# Exploring substitutions in a minibinder against a glucose-specific EIIA domain

The target was the EIIA type-1 domain of the PTS system glucose-specific EIIA component from Oceanobacillus iheyensis.

Target sequence: DPVFAQKMMGEGVAVKPANGEVISPVDGEVKLVFQTKHAIIVEAENNAEILIHIGLDTVNLEGEGFTAHVKDGDIVKVGDKLMSFDIATIEEKATSSITPIIISN

Starting binder sequence: MIIKKFDSARDILREYPELRPNLEALARSPLGFYVGTYIDRNGRDKMVILVPDAGDAIVVMIRSLN

In silico complex, binder last:
């Protein structure tokens, strides 16, 4: 049964990734790559903080299937690759590959 | 705007005791993270996002609502 992404505070979307890559939606700075790599926070040039949370309940994978291509402090542009993940691993071991993107501004 | 990683929910409550209901909601979340609001000690409405990381760590994002 699909897990519904919850619309949060008026500015958020959920996507179902097709190819296991997360690219930056903005020009900005990487604020935090989570230790288990299931989430990343990017700060846009307008100071909006953007949380990209890969899949649902994916902290429990403890980093399995995730590869970071950036680190805290990196400057990024729209389209830069941030993270890769193995869709099959997430679909098998987590709740869902649906990926909320939440803008906190 | 605050983005801070805490080693545990207990450490969060030491600094932000008002977040207890939000942390309880996080524990029950089917999403594995929490987005919501709380009222701080000064009576101000705040947005909070709580995102688990490795071990017991939780990243807390807080901002004022305008």
């Amino acid at each position: 049964d699909p897990v519904f992404a919850q619309k949060m505070m008026g500015e958020g979307v959920a996507v179902k990734p097709a190819n296991g890559e997360v690219i930056s939606p903005v020009d900005g700075e990487v604020k935090l790559v989570f230790q288990t790599k299931h989430a990343i926070i990017v700060e846009a040039e307008n100071n909006a903080e953007i949380l990209i949370h890969i899949g649902l309940d994916t902290v429990n994978l403890e980093g399995e299937g995730f590869t970071a291509h950036v680190k805290d402090g990196d400057i990024v542009k729209v389209g830069d690759k941030l993270m890769s993940f193995d869709i099959a691993t997430i679909e098998e071991k987590a709740t869902s590959s649906i990926t909320p993107i939440i803008i906190s501004n | 705007m605050i983005i801070k990683k805490f080693d545990s929910a207990r450490d969060i409550l030491r600094e932000y005791p008002e977040l207890r209901p939000n942390l309880e909601a996080l524990a029950r979340s089917p999403l594995g993270f929490y987005v919501g609001t709380y009222i701080d000690r000064n009576g101000r409405d705040k947005m909070v996002i709580l995102v688990p990381d490795a071990g017991d760590a939780i990243v807390v994002m807080i901002r004022s609502l305008n």

All structures and binding outcomes here were predicted by computation, and none was measured in an experiment.

## 1. Met47 to Arg

Met47, on the binder's third strand, rested against target Met9. Changing it to Arg was predicted to strengthen binding. The arginine traded that contact for a hydrogen bond to the backbone of target Ile103, suggesting that a long hydrogen-bond donor suited this site better than a nonpolar chain. This mutant became the parent sequence, the base for further substitutions unless bettered.

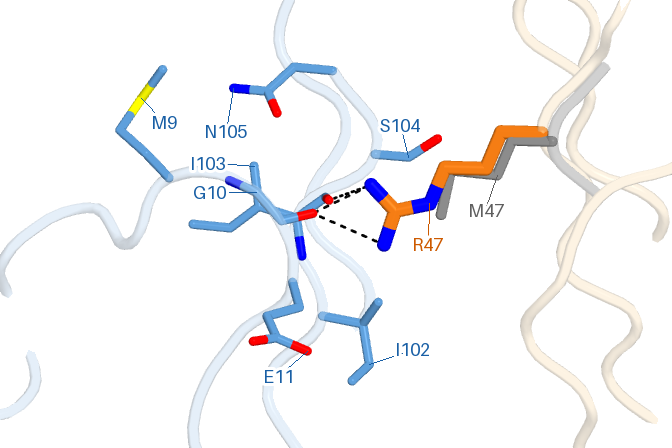
Met47 to Arg, with the old side chain gray, the new one orange, and target residues including Met9, Ile103 and Ser104 blue. Dashes in these pictures mark polar contacts in a single prediction; the text counts only contacts that most of the models share.

## 2. Leu31 to Ile and Ala54 to Ile

Binder loop residue Leu31 touched target Leu56 and shared a backbone hydrogen bond with Asp57, while binder Ala54 met target Gln35. With isoleucine at both positions, predicted binding worsened. Ile31 added target Phe4 and Met8, and Ile54 added Thr36, but the bonds to target Asp57 and Ile103 disappeared. The extra packing apparently could not compensate.

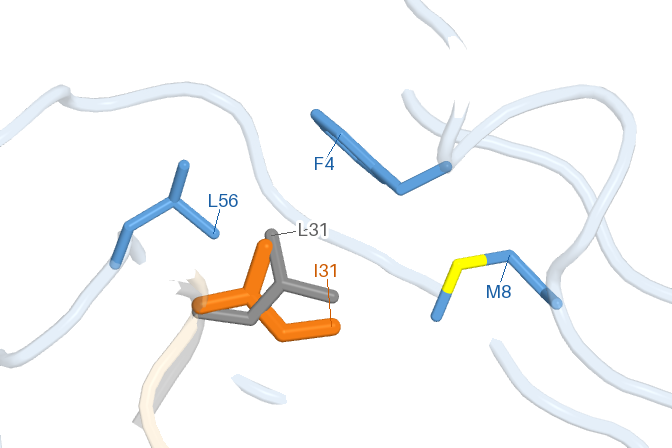
Leu31 to Ile beside target Phe4, Met8 and Leu56.

## 3. Val59 to Leu and Arg63 to Tyr

On the binder's fourth strand, Val59 touched target Leu32 and Phe34, while Arg63 bonded to the target's Ser104 backbone and leaned on Asn105. Compared with the parent sequence, this pair was predicted to reduce affinity. Leu59 kept the same partners, whereas Tyr63 lay against target Glu49 and Ser104 without the hydrogen bond. That loss may have mattered, though neither substitution was tested alone.

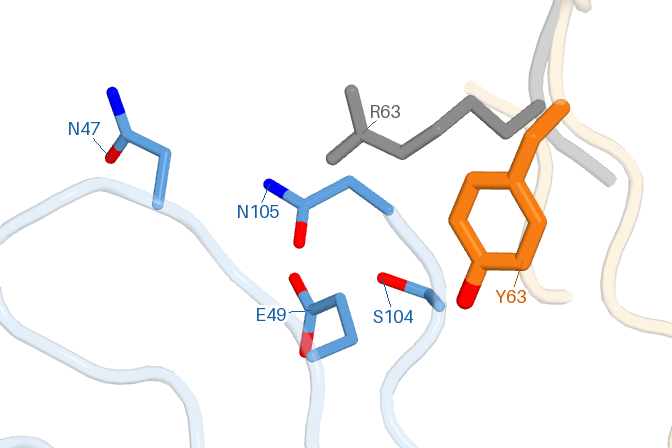
Arg63 to Tyr near target Glu49, Ser104 and Asn105.

## 4. Arg47 to Phe

Binder Arg47 hydrogen-bonded to the backbone of target Ile103. Putting Phe in its place weakened computed binding. The ring settled against target Ser104 but had no donor for a backbone carbonyl, the likely reason it fell short.

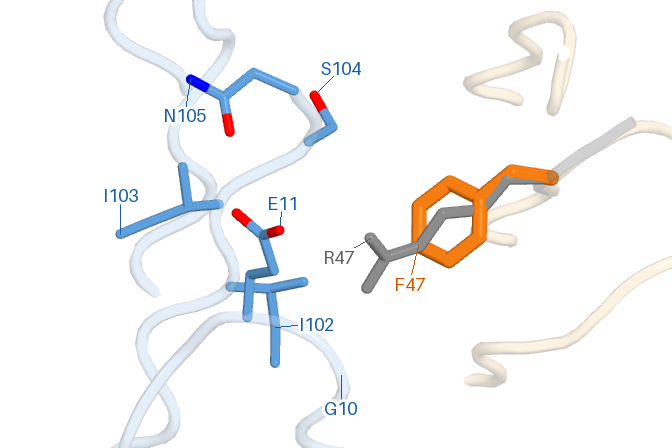
Arg47 to Phe with target Ile102, Ile103 and Ser104.

## 5. Arg47 to Tyr, Met61 to Asn and Arg63 to Tyr

The binder's Arg47 and Arg63 bonded to the target backbone at Ile103 and Ser104, and its Met61 covered target Ile41. When all three changed, predicted binding worsened sharply. No reliable bound arrangement emerged, so new contacts could not be assigned. Removing both arginines while making a hydrophobic contact polar may have cost too much at once.

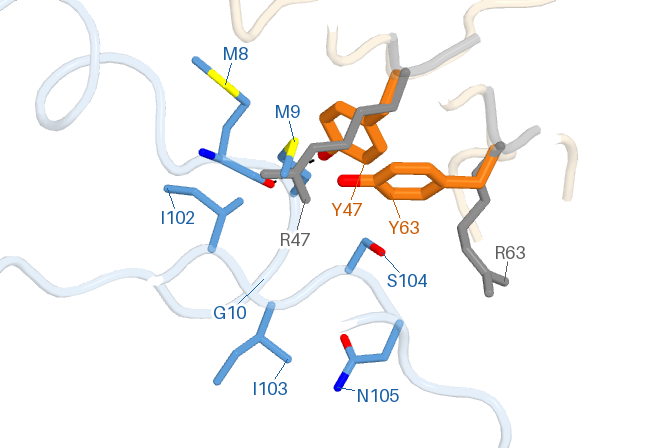
Arg47 to Tyr and Arg63 to Tyr, with target Met9, Ile103, Ser104 and Asn105.

## 6. Leu31 to Asn and Phe33 to His

In the binder's loop, Leu31 engaged target Leu56 and Asp57, and Phe33 sat against target His53, Pro100 and Ile102. Relative to the parent sequence, these substitutions probably reduced predicted affinity. Asn31 preserved its position's contacts, but His33 kept only His53, and binder Arg47 lost its backbone bond. A smaller, more polar ring may have covered the nonpolar patch less well.

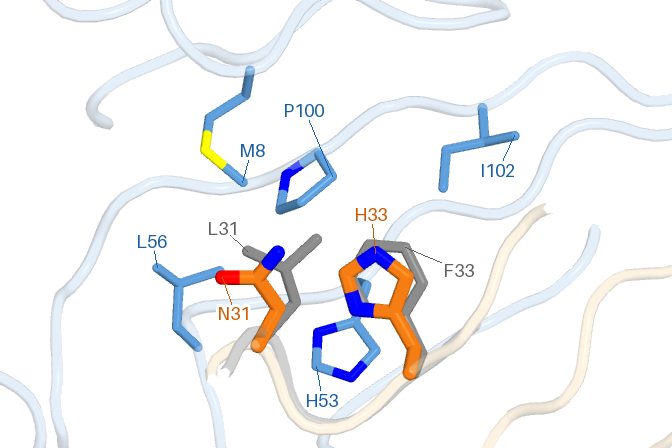
Leu31 to Asn and Phe33 to His among target His53, Leu56, Pro100 and Ile102.

## 7. Gly32 to His

Binder loop residue Gly32 only grazed target His53 and Asp57. Histidine here was predicted to weaken binding. It touched and hydrogen-bonded to Asp57, yet binder Arg47 let go of target Ile103. Making room for a side chain may have shifted the binder, gaining one bond at another's expense.

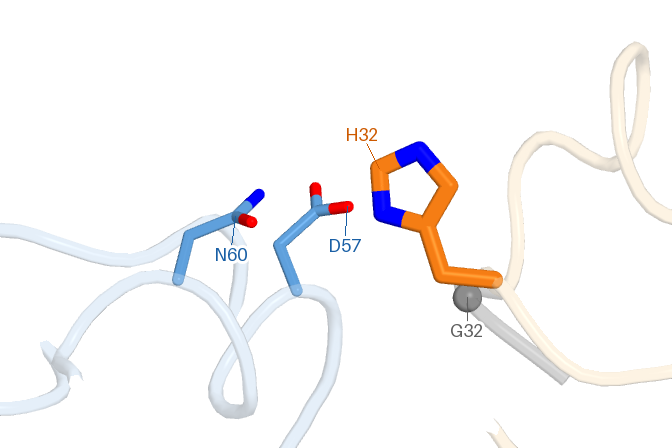
Gly32 to His beside target Asp57 and Asn60.

## 8. Arg47 to Tyr and Met61 to Ile

In the parent sequence, Arg47 bonded to target Ile103 and Met61 contacted target Ile41. For this double mutant, modelled binding worsened. Ile61 still reached Ile41, while Tyr47 rested on target Met9 without the backbone bond. Nearby binder residues gained contact with target Met8 and Met9, but this packing seemed a poor replacement for arginine's interaction.

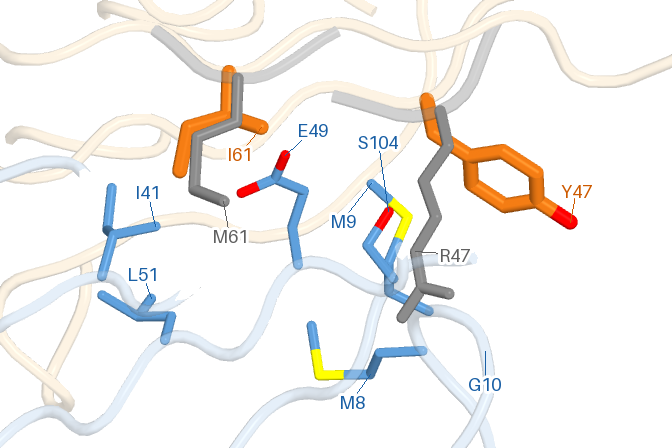
Arg47 to Tyr and Met61 to Ile, with target Met8, Met9 and Ile41.

## 9. Leu31 to Met, Asp53 to Leu and Val59 to Leu

Binder Asp53 touched target Phe34 and hydrogen-bonded to the Gln35 and Thr36 backbone and the Thr36 side chain. Binder Leu31 met target Leu56 and Asp57, and binder Val59 met Leu32 and Phe34. Together, the substitutions were predicted to reduce affinity greatly. The binder could not be placed with confidence. Leucine's inability to replace aspartate's hydrogen bonds was a plausible cause, though not an isolated one.

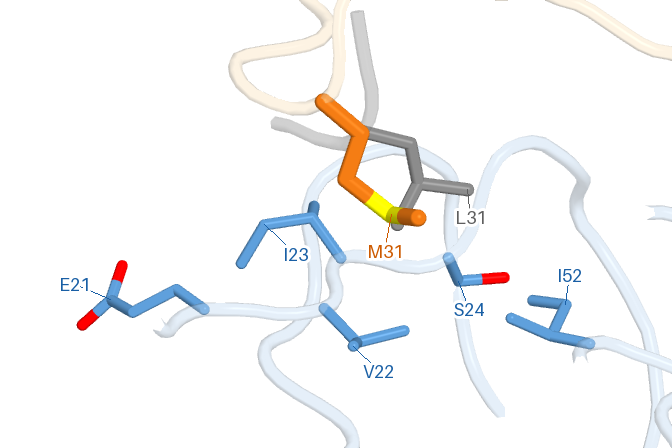
Leu31 to Met, with the old binder overlaid on the new pose, near target Glu21, Val22, Ile23 and Ile52.

## 10. Arg47 to Leu

This substitution again removed the binder's link to the target's Ile103 backbone. Arg47 to Leu was predicted to weaken binding. Leucine contacted target Met9, much as the starting methionine had, supporting the inference that hydrogen bonding was worth more here than nonpolar contact.

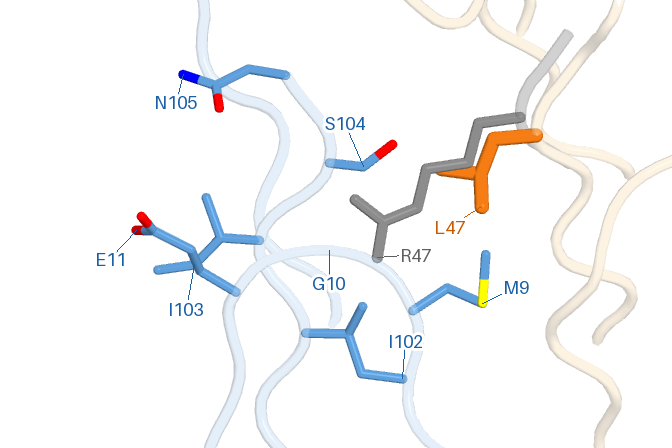
Arg47 to Leu near target Met9, Ile102 and Ile103.

## 11. Asp53 to Thr and Ala54 to Asp

On the binder's third strand, Asp53 hydrogen-bonded to target Gln35 and Thr36, and Ala54 touched Gln35. With both replaced, computed binding worsened. Thr53 retained only contact with target Phe34, and Asp54 touched Gln35 without bonding to it. The carboxylate apparently needed precise placement, since moving it one residue along did not restore the network.

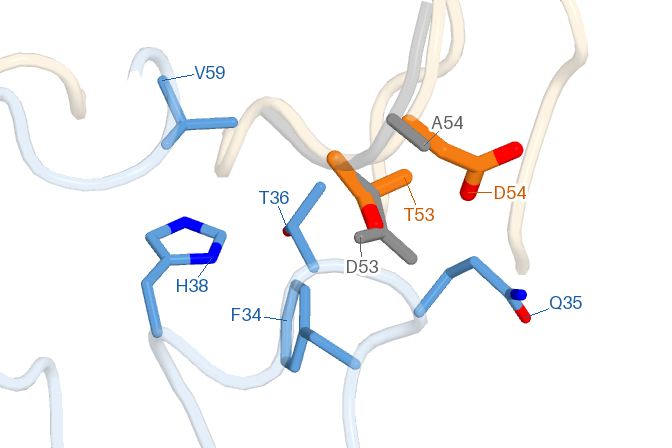
Asp53 to Thr and Ala54 to Asp beside target Phe34, Gln35 and Thr36.

## 12. Gly32 to Lys, Ala54 to Leu and Met61 to Leu

The binder's Gly32 skimmed target His53 and Asp57, its Ala54 met Gln35, and its Met61 met Ile41. Against the parent sequence, this mutant was expected to have far lower affinity. Its placement was too uncertain for contacts to explain the result, although added bulk at two small residues could have crowded the interface.

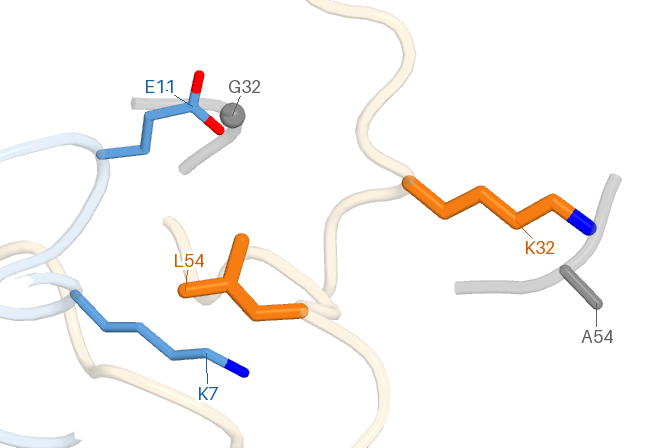
Ala54 to Leu and Gly32 to Lys, with the old binder overlaid on the new pose and target Lys7 and Glu11 drawn.

## 13. Ile12 to Val and Arg47 to Met

Ile12, in the binder's first helix, had no lasting target contact, whereas Arg47 bonded to target Ile103. The two substitutions weakened predicted binding. Val12 stayed off the interface, and the restored methionine merely brushed target Met9, Gly10 and Ile102. Given the first mutant, losing arginine was the likelier cause.

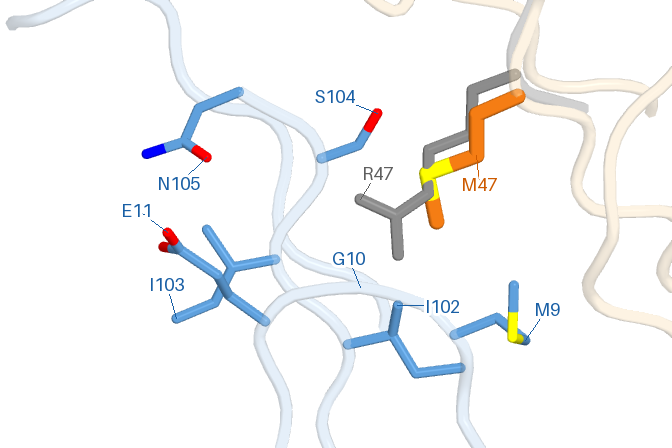
Arg47 to Met with target Met9, Gly10, Ile102 and Ile103.

## 14. Asp11 to Ala, Pro21 to Asp and Tyr38 to Phe

These residues lay in the binder's first helix, second helix and second strand, respectively, and none consistently touched the target. With all three substituted, predicted binding improved slightly. The replacements made no persistent contacts either, so the interface did not explain the gain. An effect on the binder's own fold was possible. This mutant became the parent sequence.

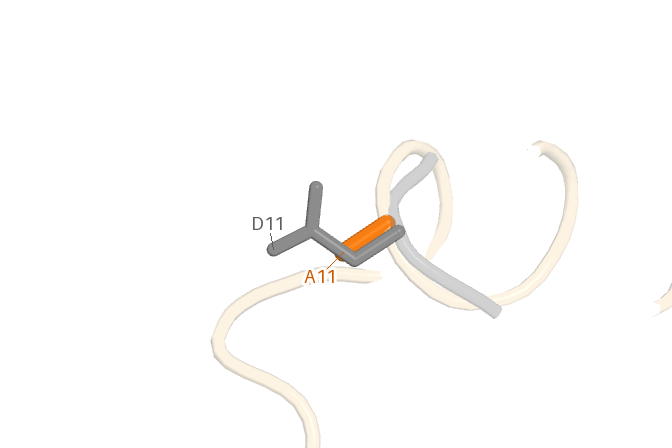
Asp11 to Ala, with no target residue near enough to draw.

## 15. Thr37 to His and Arg63 to Gln

Thr37, on the binder's second strand, had no regular target partner. Binder Arg63 now touched target Ser104 and Asn105 and bonded to the latter's backbone. The pair was predicted to enhance affinity slightly over the parent sequence. His37 stayed off the interface, Gln63 kept the backbone bond, and binder Arg47 gained a hydrogen bond to Ser104. A shorter, neutral neighbor may have helped Arg47 settle, though His37 could also have contributed. Both substitutions were carried forward.

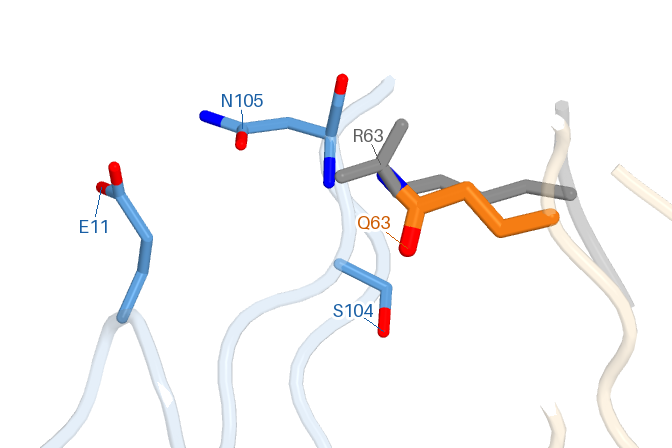
Arg63 to Gln near target Glu11, Ser104 and Asn105.

## 16. Ile49 to Ser and Val51 to Tyr

On the binder's third strand, Ile49 lightly touched target Leu51, Ile102 and Ser104, and Val51 rested on target Phe34. These substitutions weakened modelled binding. Ser49 fell out of contact, while Tyr51 additionally reached target Leu51 and Ile102. However, hydrogen bonds to target Asp57 and Ser104 were lost, suggesting that the larger ring displaced other parts of the interface.

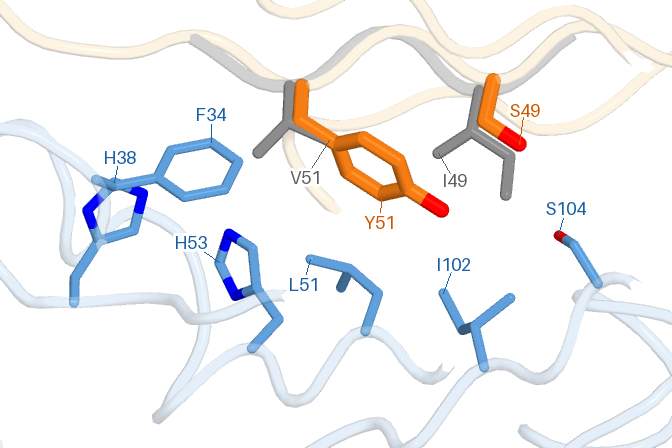
Val51 to Tyr and Ile49 to Ser among target Phe34, Leu51, Ile102 and Ser104.

## 17. Phe33 to Tyr

Binder Phe33 lay against target His53, Pro100 and Ile102. With tyrosine there, predicted binding held about level. The ring kept those partners and added target Met9, so the site seemed to tolerate a hydroxyl without rewarding it. The parent sequence retained Phe33.

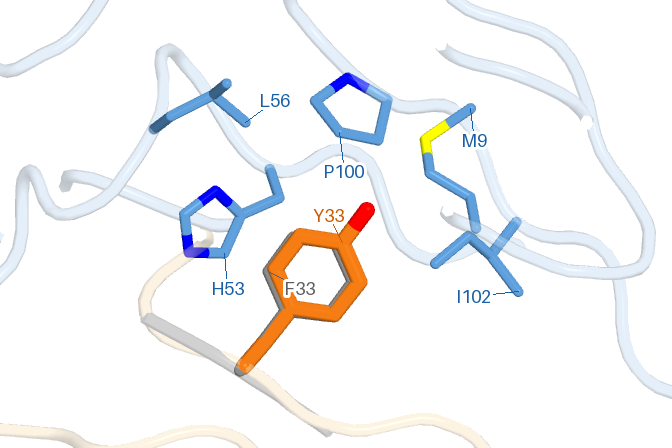
Phe33 to Tyr with target Met9, His53, Pro100 and Ile102.

## 18. Pro30 to Thr

Binder loop residue Pro30 made only glancing contact with target Thr95. Compared with the parent sequence, Pro30 to Thr was predicted to reduce affinity. Threonine hardly engaged the target either, but binder Leu31 lost target Leu56, and binder Phe33 exchanged Ile102 for Leu56. Proline's rigid ring may have held these neighbors in position.

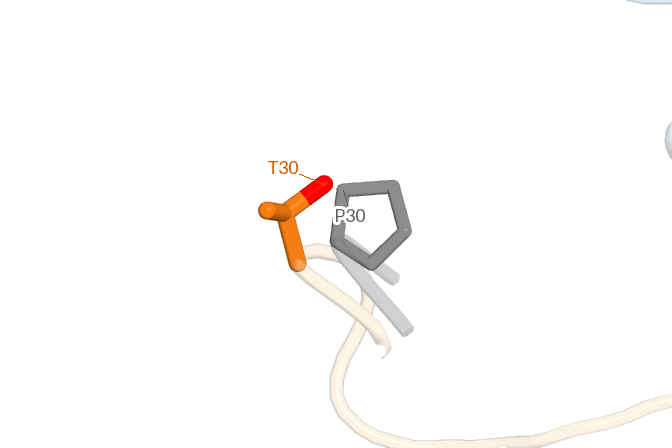
Pro30 to Thr, with no target residue close enough to show.

## 19. Ala54 to Thr, Val60 to Ile and Gln63 to Arg

Binder Ala54 touched target Gln35. On the fourth strand, Val60 had no stable target contact, and Gln63 met target Ser104 and bonded to the Asn105 backbone. The three substitutions were predicted to weaken binding greatly. Thr54 still touched Gln35, Ile60 stayed clear, and Arg63 bonded to the Ser104 backbone, while binder Met1 and Arg47 lost their interactions with Ser104. These modest shifts did not explain so large a drop, especially as earlier parent sequences had carried Arg63.

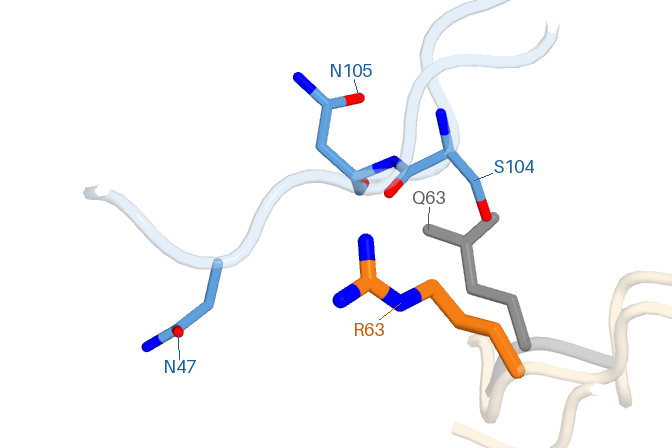
Gln63 to Arg beside target Asn47, Ser104 and Asn105.

## The final design and what the predictions favored

Mutant 15 was the best overall, combining Asp11 to Ala, Pro21 to Asp, Thr37 to His, Tyr38 to Phe, Met47 to Arg and Arg63 to Gln. It was predicted to bind far better than the starting design, with moderate confidence in its interface.

Final binder sequence: MIIKKFDSARAILREYPELRDNLEALARSPLGFYVGHFIDRNGRDKRVILVPDAGDAIVVMIQSLN

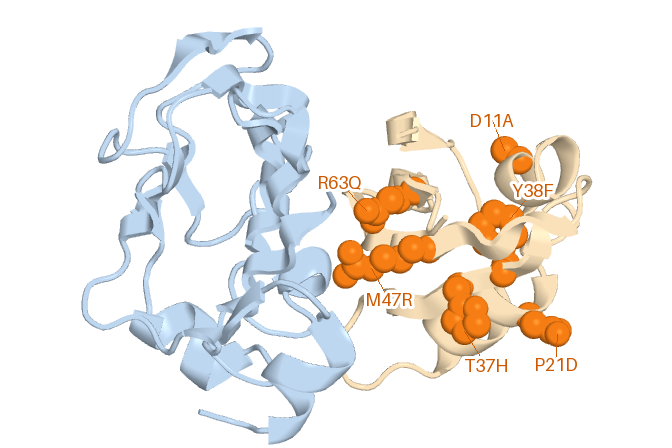
The final complex, with the target pale blue, the binder pale orange, and side chains that differ from the start as orange spheres.

The predictions favored polar side chains that could reach the target's backbone. Binder Arg47 was the clearest case, finally bonding to the backbone of target Met9 and Ile103 and to the Ser104 side chain. Binder Asp53 held target Gln35 and Thr36, and binder Gln63 bonded to Asn105, although neither position was varied alone.

Nonpolar contacts carried much of the rest. Binder position 33 accepted Phe or Tyr against target His53, Pro100 and Ile102. The best design also kept the binder's Leu31 against target Leu56, its Val51 and Val59 against Phe34, and its Ile3 and Met61 against Ile41.

The predictions disfavored nonpolar or aromatic residues at binder position 47, the tested replacements of Pro30 and Gly32, and combinations that removed Asp53 or enlarged Ala54. Extra packing generally did not pay when established hydrogen bonds were lost along with it.